Researcher: The target is a nonstructural protein: MENLMSQQIYAKIKKSSKYYGQTRPGARFPVHIEHQGEWEYTVHGNQNYYRLRDVNLFVVGEDGRELRIA

The starting nanobody is: QVQLQESGGGLVQPGGSLRLSCAASGFSVRDSWTYWVRQAPEKGLEWVSTISDKRGDTYYKESVKGRFTVSRDNAKNTLYLQMNSLKPEDAAQYYCATDDPRSPPPLYAYRGQGTQVTVSS

Computed backbone of the complex, before any changes:
């Protein structure tokens, strides 16, 4: 099993989310994606479980730039 | 250099009120996002409320809306949390917090020593 391509996923809370205000705007925090069922995913981080619709997701490249992936 | 010192905790009966204070130095509360978070035994940090920089917009955990009010006095560089209608589940060590502007993670990077809130019948 290869972990060479795995990267830390980060989330930022959307303004439309009921969780908006837990962080300052634009603050990213580490998360991992969890399966809840065949087509259901949750985003786990910041001691919370977010719906995919609550957050934008990012990875950070070697140059420090954020790349939005969802 | 960033320092936060919480005070005002204590023992209250259910339904009682407390006002927490947070004296800040090394940064301006007016120009920073600041938070109240709490920690009960055997639990992680739980977000309670936020007051935004400059505009002072406020945000609350759902279970405390209508009971808690966050505010600040920019001239004293001090944050407050007015807690009314306290419930046993509100018992915790309360911290005020701010972020490190130079470093995105971790969240709530600067906190004080906290102040204990105990709610007993």
């Amino acid at each position: 099993m290869e972990n060479l391509m795995s990267q830390q996923i980060y989330a930022k809370i959307k303004k439309s989310s009921k969780y908006y205000g837990q962080t300052r705007p634009g603050a990213r925090f580490p998360v991992h994606i969890e399966h809840q069922g065949e087509w259901e995913y949750t985003v786990h981080g910041n001691q919370n479980y977010y719906r995919l619709r609550d957050v934008n997701l990012f990875v950070v490249g070697e140059d420090g730039r954020e790349l939005r992936i969802a | 250099q960033v320092q936060l010192q919480e005070s005002g905790g204590g023992l209250v009966q259910p339904g009682g009120s407390l006002r927490l204070s947070c004296a800040a130095s090394g940064f301006s509360v007016r120009d920073s996002w600041t938070y109240w978070v709490r920690q009960a035994p055997e639990k992680g940090l739980e977000w309670v409320s936020t007051i935004s920089d400059k505009r002072g917009d406020t945000y609350y955990k759902e279970s405390v809306k209508g009971r808690f009010t966050v505010s600040r006095d920019n001239a004293k560089n001090t944050l407050y949390l007015q807690m009314n209608s306290l419930k046993p589940e509100d018992a915790a060590q309360y911290y005020c917090a701010t972020d490190d502007p130079r470093s995105p993670p971790p969240l709530y990077a600067y906190r004080g020593q906290g102040t204990q809130v105990t709610v007993s019948s």

Modeller: Every structure and binding outcome here is a computer prediction, not a measurement.

Researcher: Numbering each chain sequentially, what does D99Y+P105M in the binder's CDR3 do?

Modeller: Predicted affinity falls sharply. Binder Asp99 originally forms a salt bridge with target Arg24, while Pro105 has no stable contact. The candidate cannot be placed reliably, so losing that charge pair is only a possible cause.

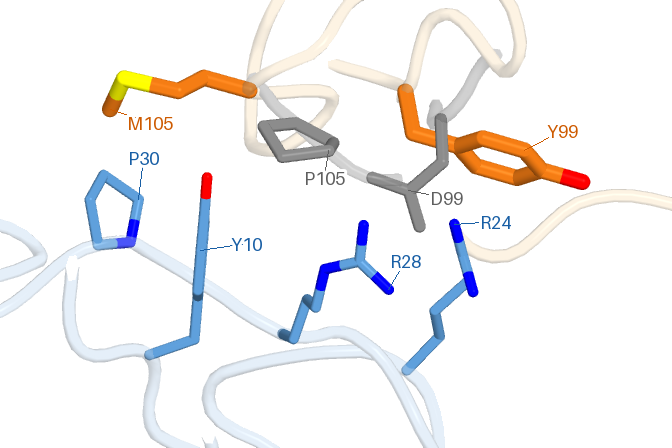
D99Y+P105M near target Arg24 and Arg28, with old side chains gray, new ones orange and target residues blue. Each close-up shows one of several predicted models, with close polar atoms joined by dashes; a bond that most other predictions lack is treated as absent in the text.

Researcher: And P105G alone?

Modeller: It is predicted to be beneficial, and becomes the parent. Gly105 only grazes target Arg28, but the backbones of binder Asp100 and Ser103 gain hydrogen bonds to target Arg24, and binder Pro104 gains a backbone-to-backbone bond with Arg28. Glycine's flexibility may let the loop settle against the target.

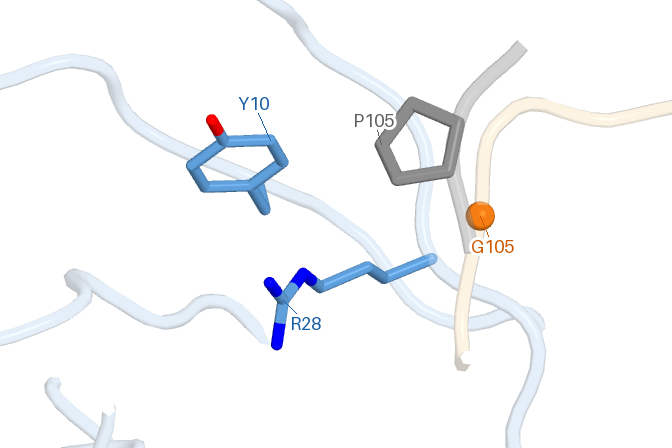
P105G beside target Tyr10 and Arg28.

Researcher: What about P104D+L107N in the same loop?

Modeller: That is expected to hurt badly. Asp104 trades proline's contacts with target Arg28 for a salt bridge, while Asn107 loses leucine's packing against target Thr23, Phe29 and Asn46. The new bonds to target Arg24 also go. Lost hydrophobic contact may matter, though neither substitution is isolated.

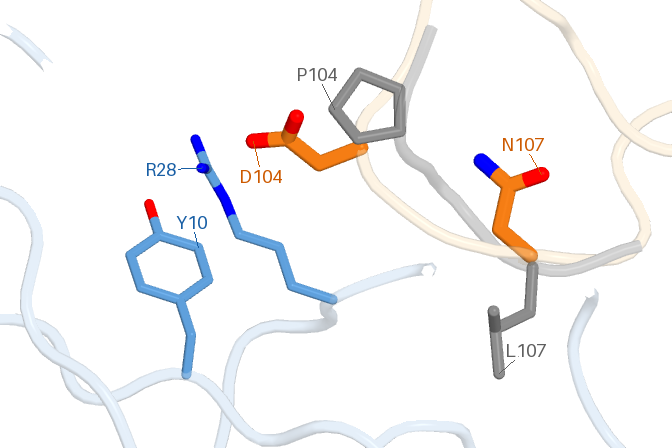
P104D+L107N near target Tyr10 and Arg28, with the old binder overlaid on the new pose.

Researcher: How does S103N fare?

Modeller: The candidate is predicted to bind more weakly. Asn103 lacks serine's backbone bond to target Arg24, binder Asp100 loses its own, and binder Pro104 leaves target Arg28. The small serine probably supports the loop's shape.

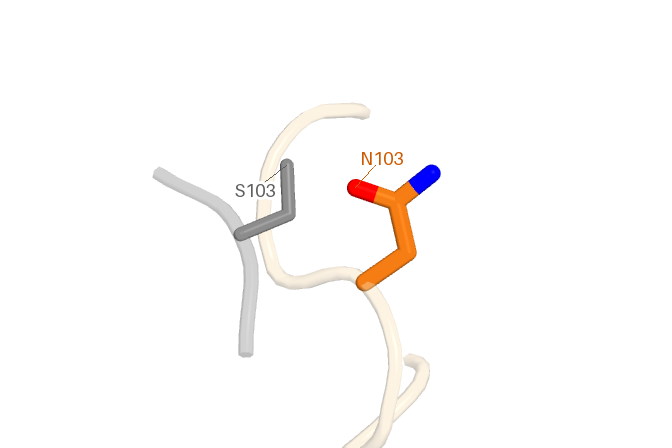
S103N, with no target residue near enough to draw.

Researcher: What happens with T50S+L107I?

Modeller: Predicted affinity rises, making this the parent. Ser50 in CDR2 keeps threonine's hydrogen bond to the backbone of target Gly21, and Ile107 keeps leucine's partners. Binder Trp33 gains contact with Gly21. The fit may be snugger, but neither substitution can take the credit alone.

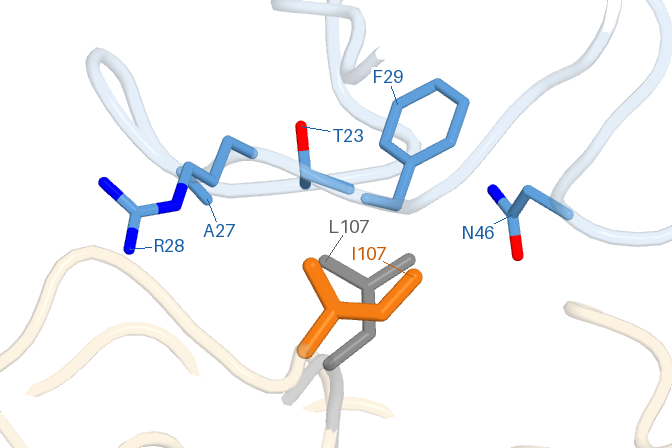
L107I among target Thr23, Phe29 and Asn46.

Researcher: And I107H on that parent?

Modeller: It is predicted to be strongly deleterious. Histidine still meets target Thr23 and Phe29, exchanges Asn46 for Ala27, and hydrogen-bonds to the backbone of target Arg28. This patch seems to prefer an aliphatic side chain to a polar ring, even one that adds a bond.

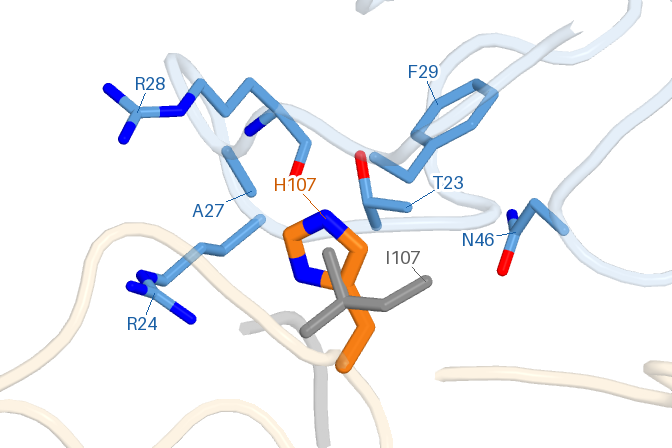
I107H with target Thr23, Ala27, Arg28, Phe29 and Asn46.

Researcher: What does D99A+P104Y do?

Modeller: Predicted binding weakens greatly. Ala99 gives up the salt bridge to target Arg24, and binder Ser103 loses its bond there too. Tyr104 lies against target Arg28, with another hydrogen bond replacing the backbone pairing. The missing charge is a plausible cause, although both substitutions may contribute.

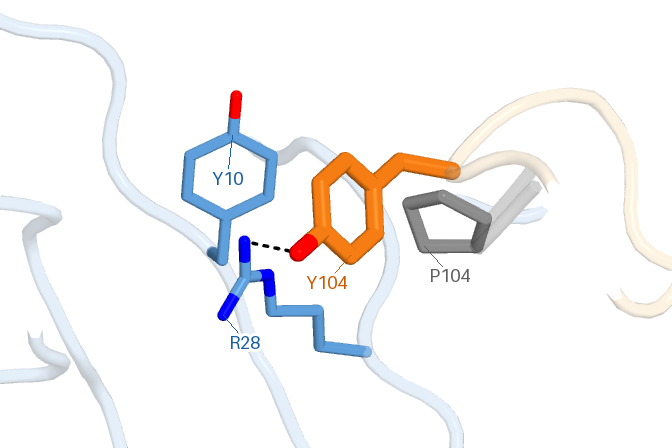
P104Y near target Tyr10 and Arg28, with the old binder superimposed on the new pose.

Researcher: What about Y59W in CDR2?

Modeller: It is predicted to be neutral, so the parent keeps Tyr59. Both rings rest against target Tyr20 and Gly21. Tryptophan adds a hydrogen bond to the Tyr20 backbone without evident benefit, suggesting that either aromatic serves.

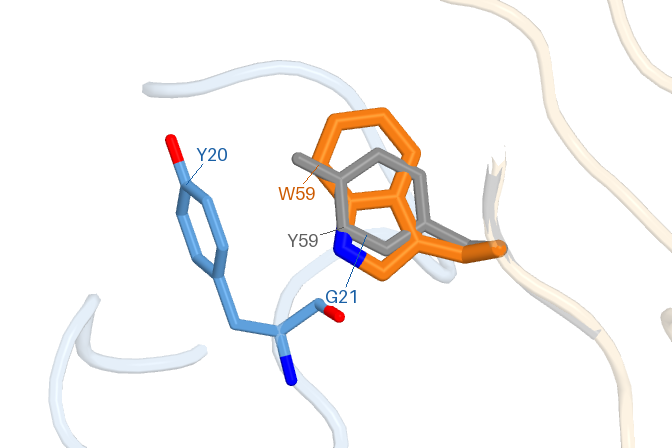
Y59W beside target Tyr20 and Gly21.

Researcher: How does P104N compare with the parent?

Modeller: Predicted affinity falls. Asparagine touches target Arg28 and hydrogen-bonds to it, but the bond between their backbones is gone. Proline's rigid ring may hold the main chain in position for that pairing.

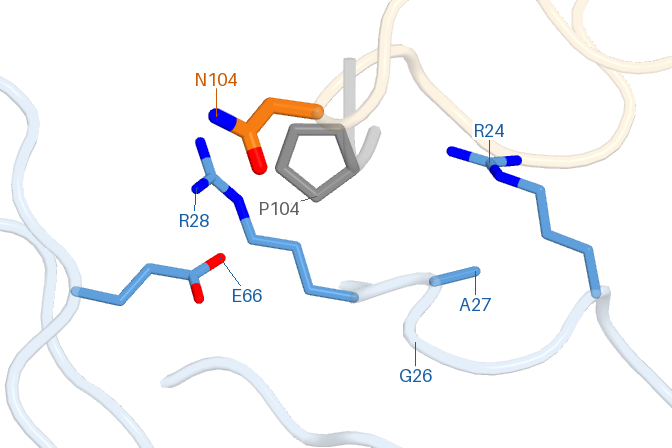
P104N near target Arg24, Arg28 and Glu66.

Researcher: And W33Y in CDR1?

Modeller: This substitution is expected to hurt. Tyrosine retains contact with target Thr23, Arg24 and Pro25, but replaces packing against target Gly21 with a hydrogen bond to its backbone. Tryptophan's broader ring probably covers this stretch better.

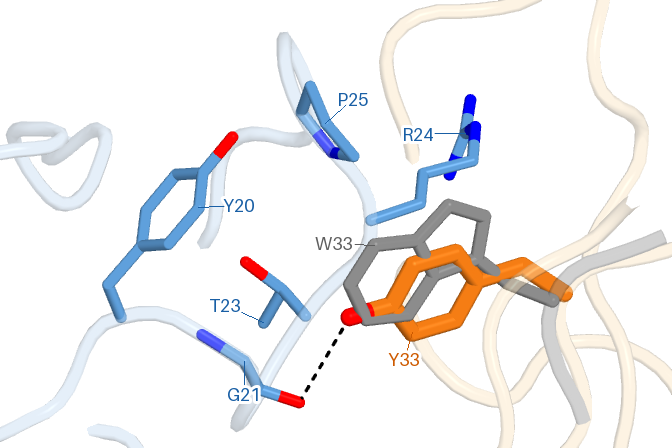
W33Y with target Gly21, Thr23, Arg24 and Pro25.

Researcher: What comes of Y108H in CDR3?

Modeller: The candidate is predicted to bind far more weakly. Both tyrosine and histidine hydrogen-bond to the backbone of target Gln22, so the contacts do not explain the drop.

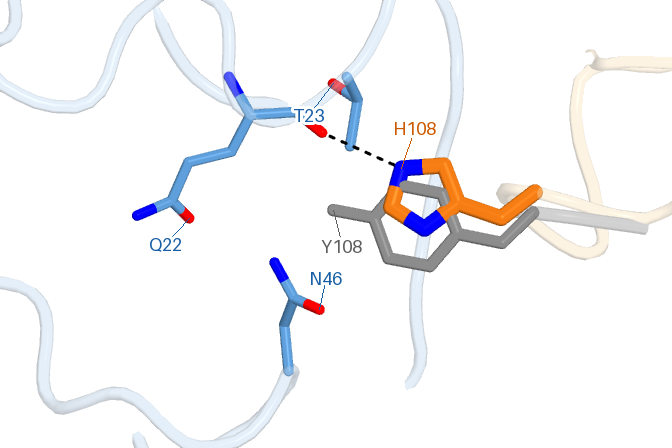
Y108H beside target Gln22, Thr23 and Asn46.

Researcher: What about Y35A+Y59S, across CDR1 and CDR2?

Modeller: Together they are predicted to be highly deleterious. Ala35 loses tyrosine's packing against target Thr23 and its bond to the backbone of target Arg24. Ser59 only brushes target Tyr20 and Gly21, and binder Trp33 rearranges its contacts. Removing both rings probably leaves the target loop poorly supported.

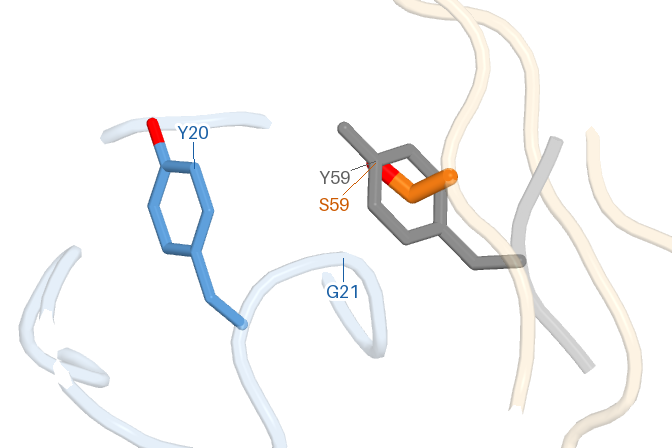
Y59S beside target Tyr20 and Gly21.

Researcher: And D99Y+P101A?

Modeller: Predicted affinity drops steeply. Tyr99 still lies against target Arg24 but cannot form a salt bridge, and Ala101 loses proline's faint contact there. Binder Pro104 also loses its backbone bond with target Arg28. This again suggests that the charge matters, without isolating it.

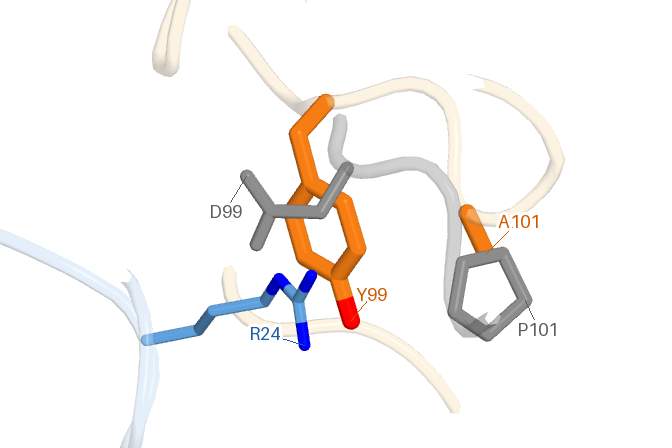
D99Y+P101A with target Arg24.

Researcher: How does P104M do?

Modeller: It is predicted to be deleterious. Methionine merely skims target Arg28 and Gly64, without proline's backbone bond. As with asparagine, a more flexible residue seems a poor replacement here.

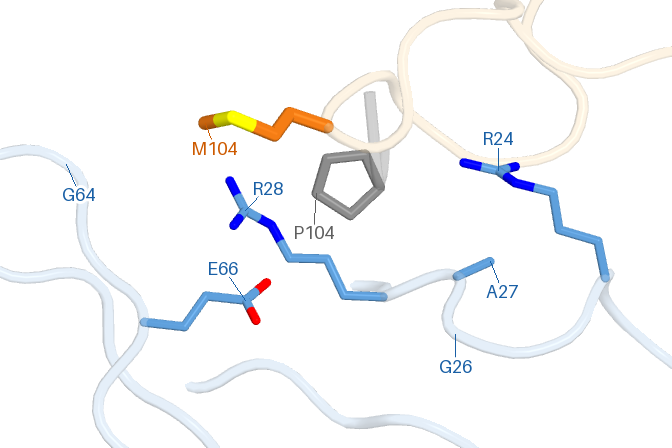
P104M near target Arg28, Gly64 and Glu66.

Researcher: What happens with W33I+P104V?

Modeller: The pair is expected to hurt considerably. Of tryptophan's target partners, Ile33 keeps only Arg24, while Val104 leaves target Arg28 and hardly reaches Arg24. The binder shifts, and its Ile107 loses target Asn46. The damage probably reflects both reduced packing and an altered loop.

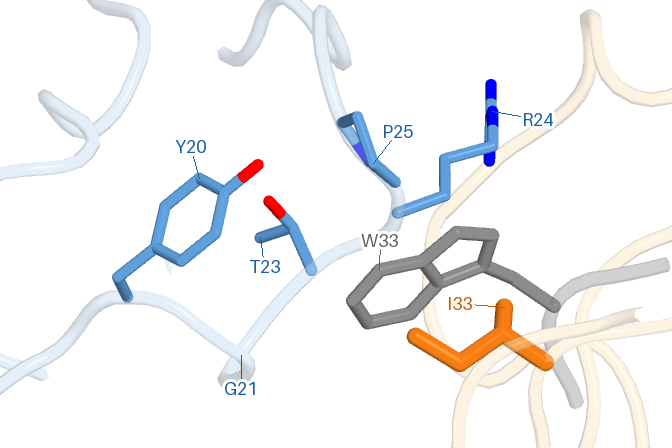
W33I with target Gly21, Thr23, Arg24 and Pro25.

Researcher: And Y35R by itself?

Modeller: Predicted binding is much weaker. Arginine makes only glancing contact with target Gln22, Thr23 and Arg24, losing tyrosine's packing and hydrogen bond. Binder Tyr108 also loses its bond to Gln22. A flexible, positive side chain probably sits poorly beside the target's own arginine.

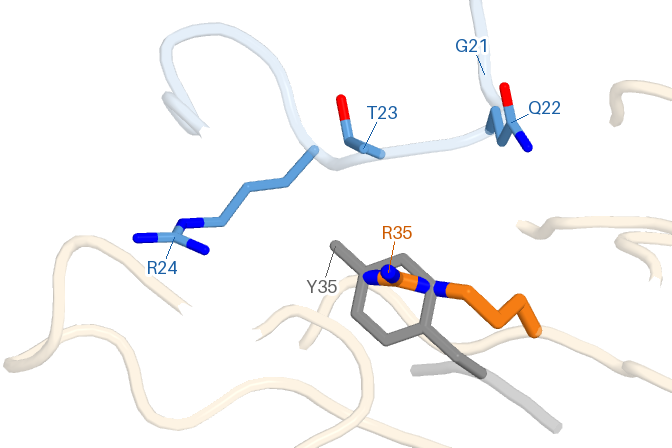
Y35R beside target Gln22, Thr23 and Arg24.

Researcher: What does D100W in CDR3 do?

Modeller: It brings a large fall in predicted affinity. Trp100 has no lasting contact, whereas the aspartate's backbone bonds to target Arg24. Binder Ser103 and Pro104 lose their backbone bonds too, suggesting that the bulky ring distorts the loop.

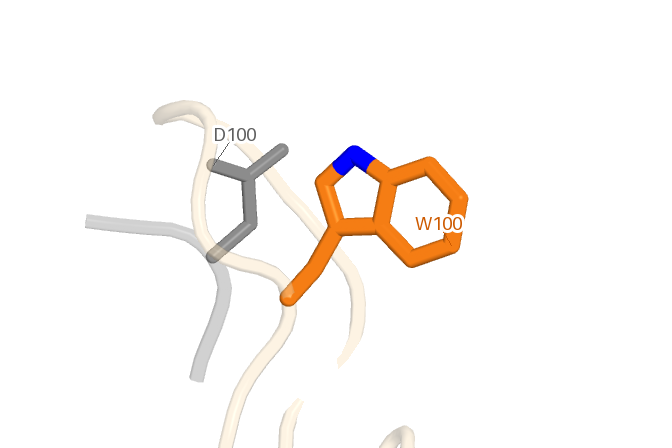
D100W, with no target residue within drawing range.

Researcher: What about P104D+I107E?

Modeller: This candidate is predicted to bind much more weakly. Asp104 keeps the backbone bond with target Arg28 and adds a salt bridge, but Glu107 abandons target Thr23, Phe29 and Asn46. The new charge pair apparently cannot offset the lost packing, consistent with an aliphatic preference at binder position 107.

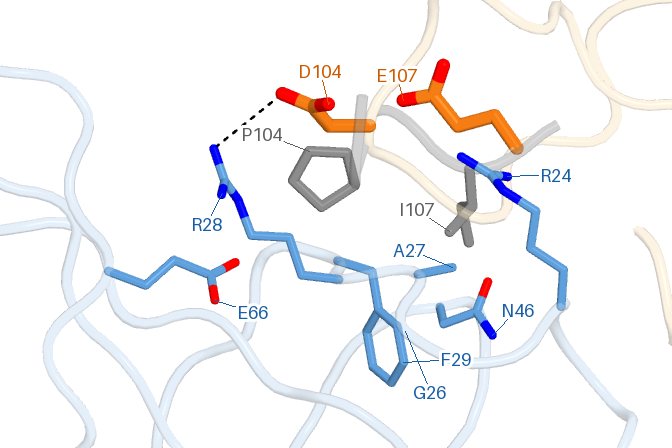
P104D+I107E with target Arg28, Phe29 and Asn46.

Researcher: And D99E?

Modeller: It is expected to hurt. Glutamate preserves the packing and salt bridge with target Arg24, yet binder Ser103 and Pro104 lose their backbone bonds. New contacts elsewhere, with target Gln22 and Gln47, do not compensate. The extra methylene may push CDR3 out of position.

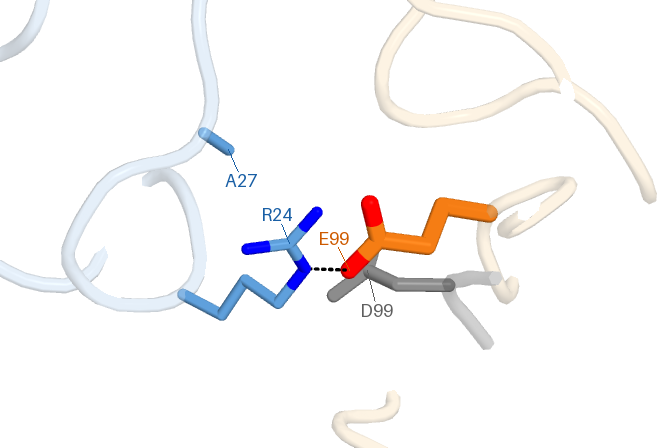
D99E beside target Arg24 and Ala27.

Researcher: Which design comes out best overall?

Modeller: The one carrying T50S+P105G+L107I. It is predicted to bind more tightly than the starting nanobody, with moderate confidence in its modelled interface.

Its sequence is: QVQLQESGGGLVQPGGSLRLSCAASGFSVRDSWTYWVRQAPEKGLEWVSSISDKRGDTYYKESVKGRFTVSRDNAKNTLYLQMNSLKPEDAAQYYCATDDPRSPGPIYAYRGQGTQVTVSS

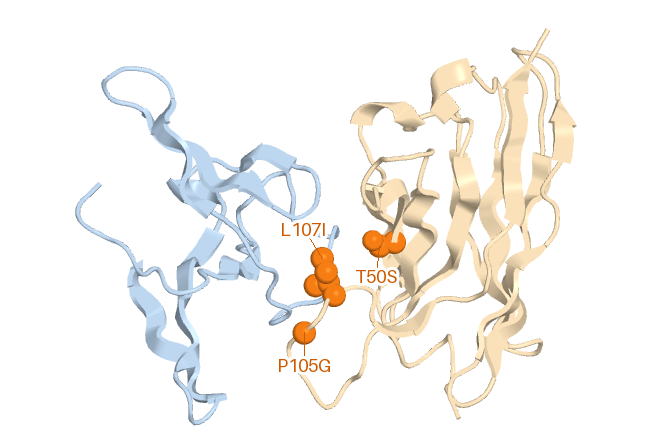
The whole final complex, with the target pale blue, the binder pale orange and side chains that differ from the start as orange spheres.

Researcher: So what does this target want from a binder?

Modeller: The predictions favor aromatic cover along the target loop from Tyr20 to Pro25, supplied by binder Trp33, Tyr35, framework Trp47, and tyrosine or tryptophan at 59. Binder Ser50 and Tyr108 add hydrogen bonds to that loop's backbone. Target Arg24 is best met by the binder's short, acidic Asp99, and the patch around target Phe29 by an aliphatic residue such as Ile107.

They also favor a CDR3 that presents its backbone to target Arg24 and Arg28, using Asp100, Ser103 and Pro104 with a flexible Gly105. They argue against shrinking the interface aromatics, putting polar residues at 107, lengthening or neutralizing Asp99, and replacing the residues that appear to shape CDR3, even when the substitution offers a new hydrogen bond or salt bridge.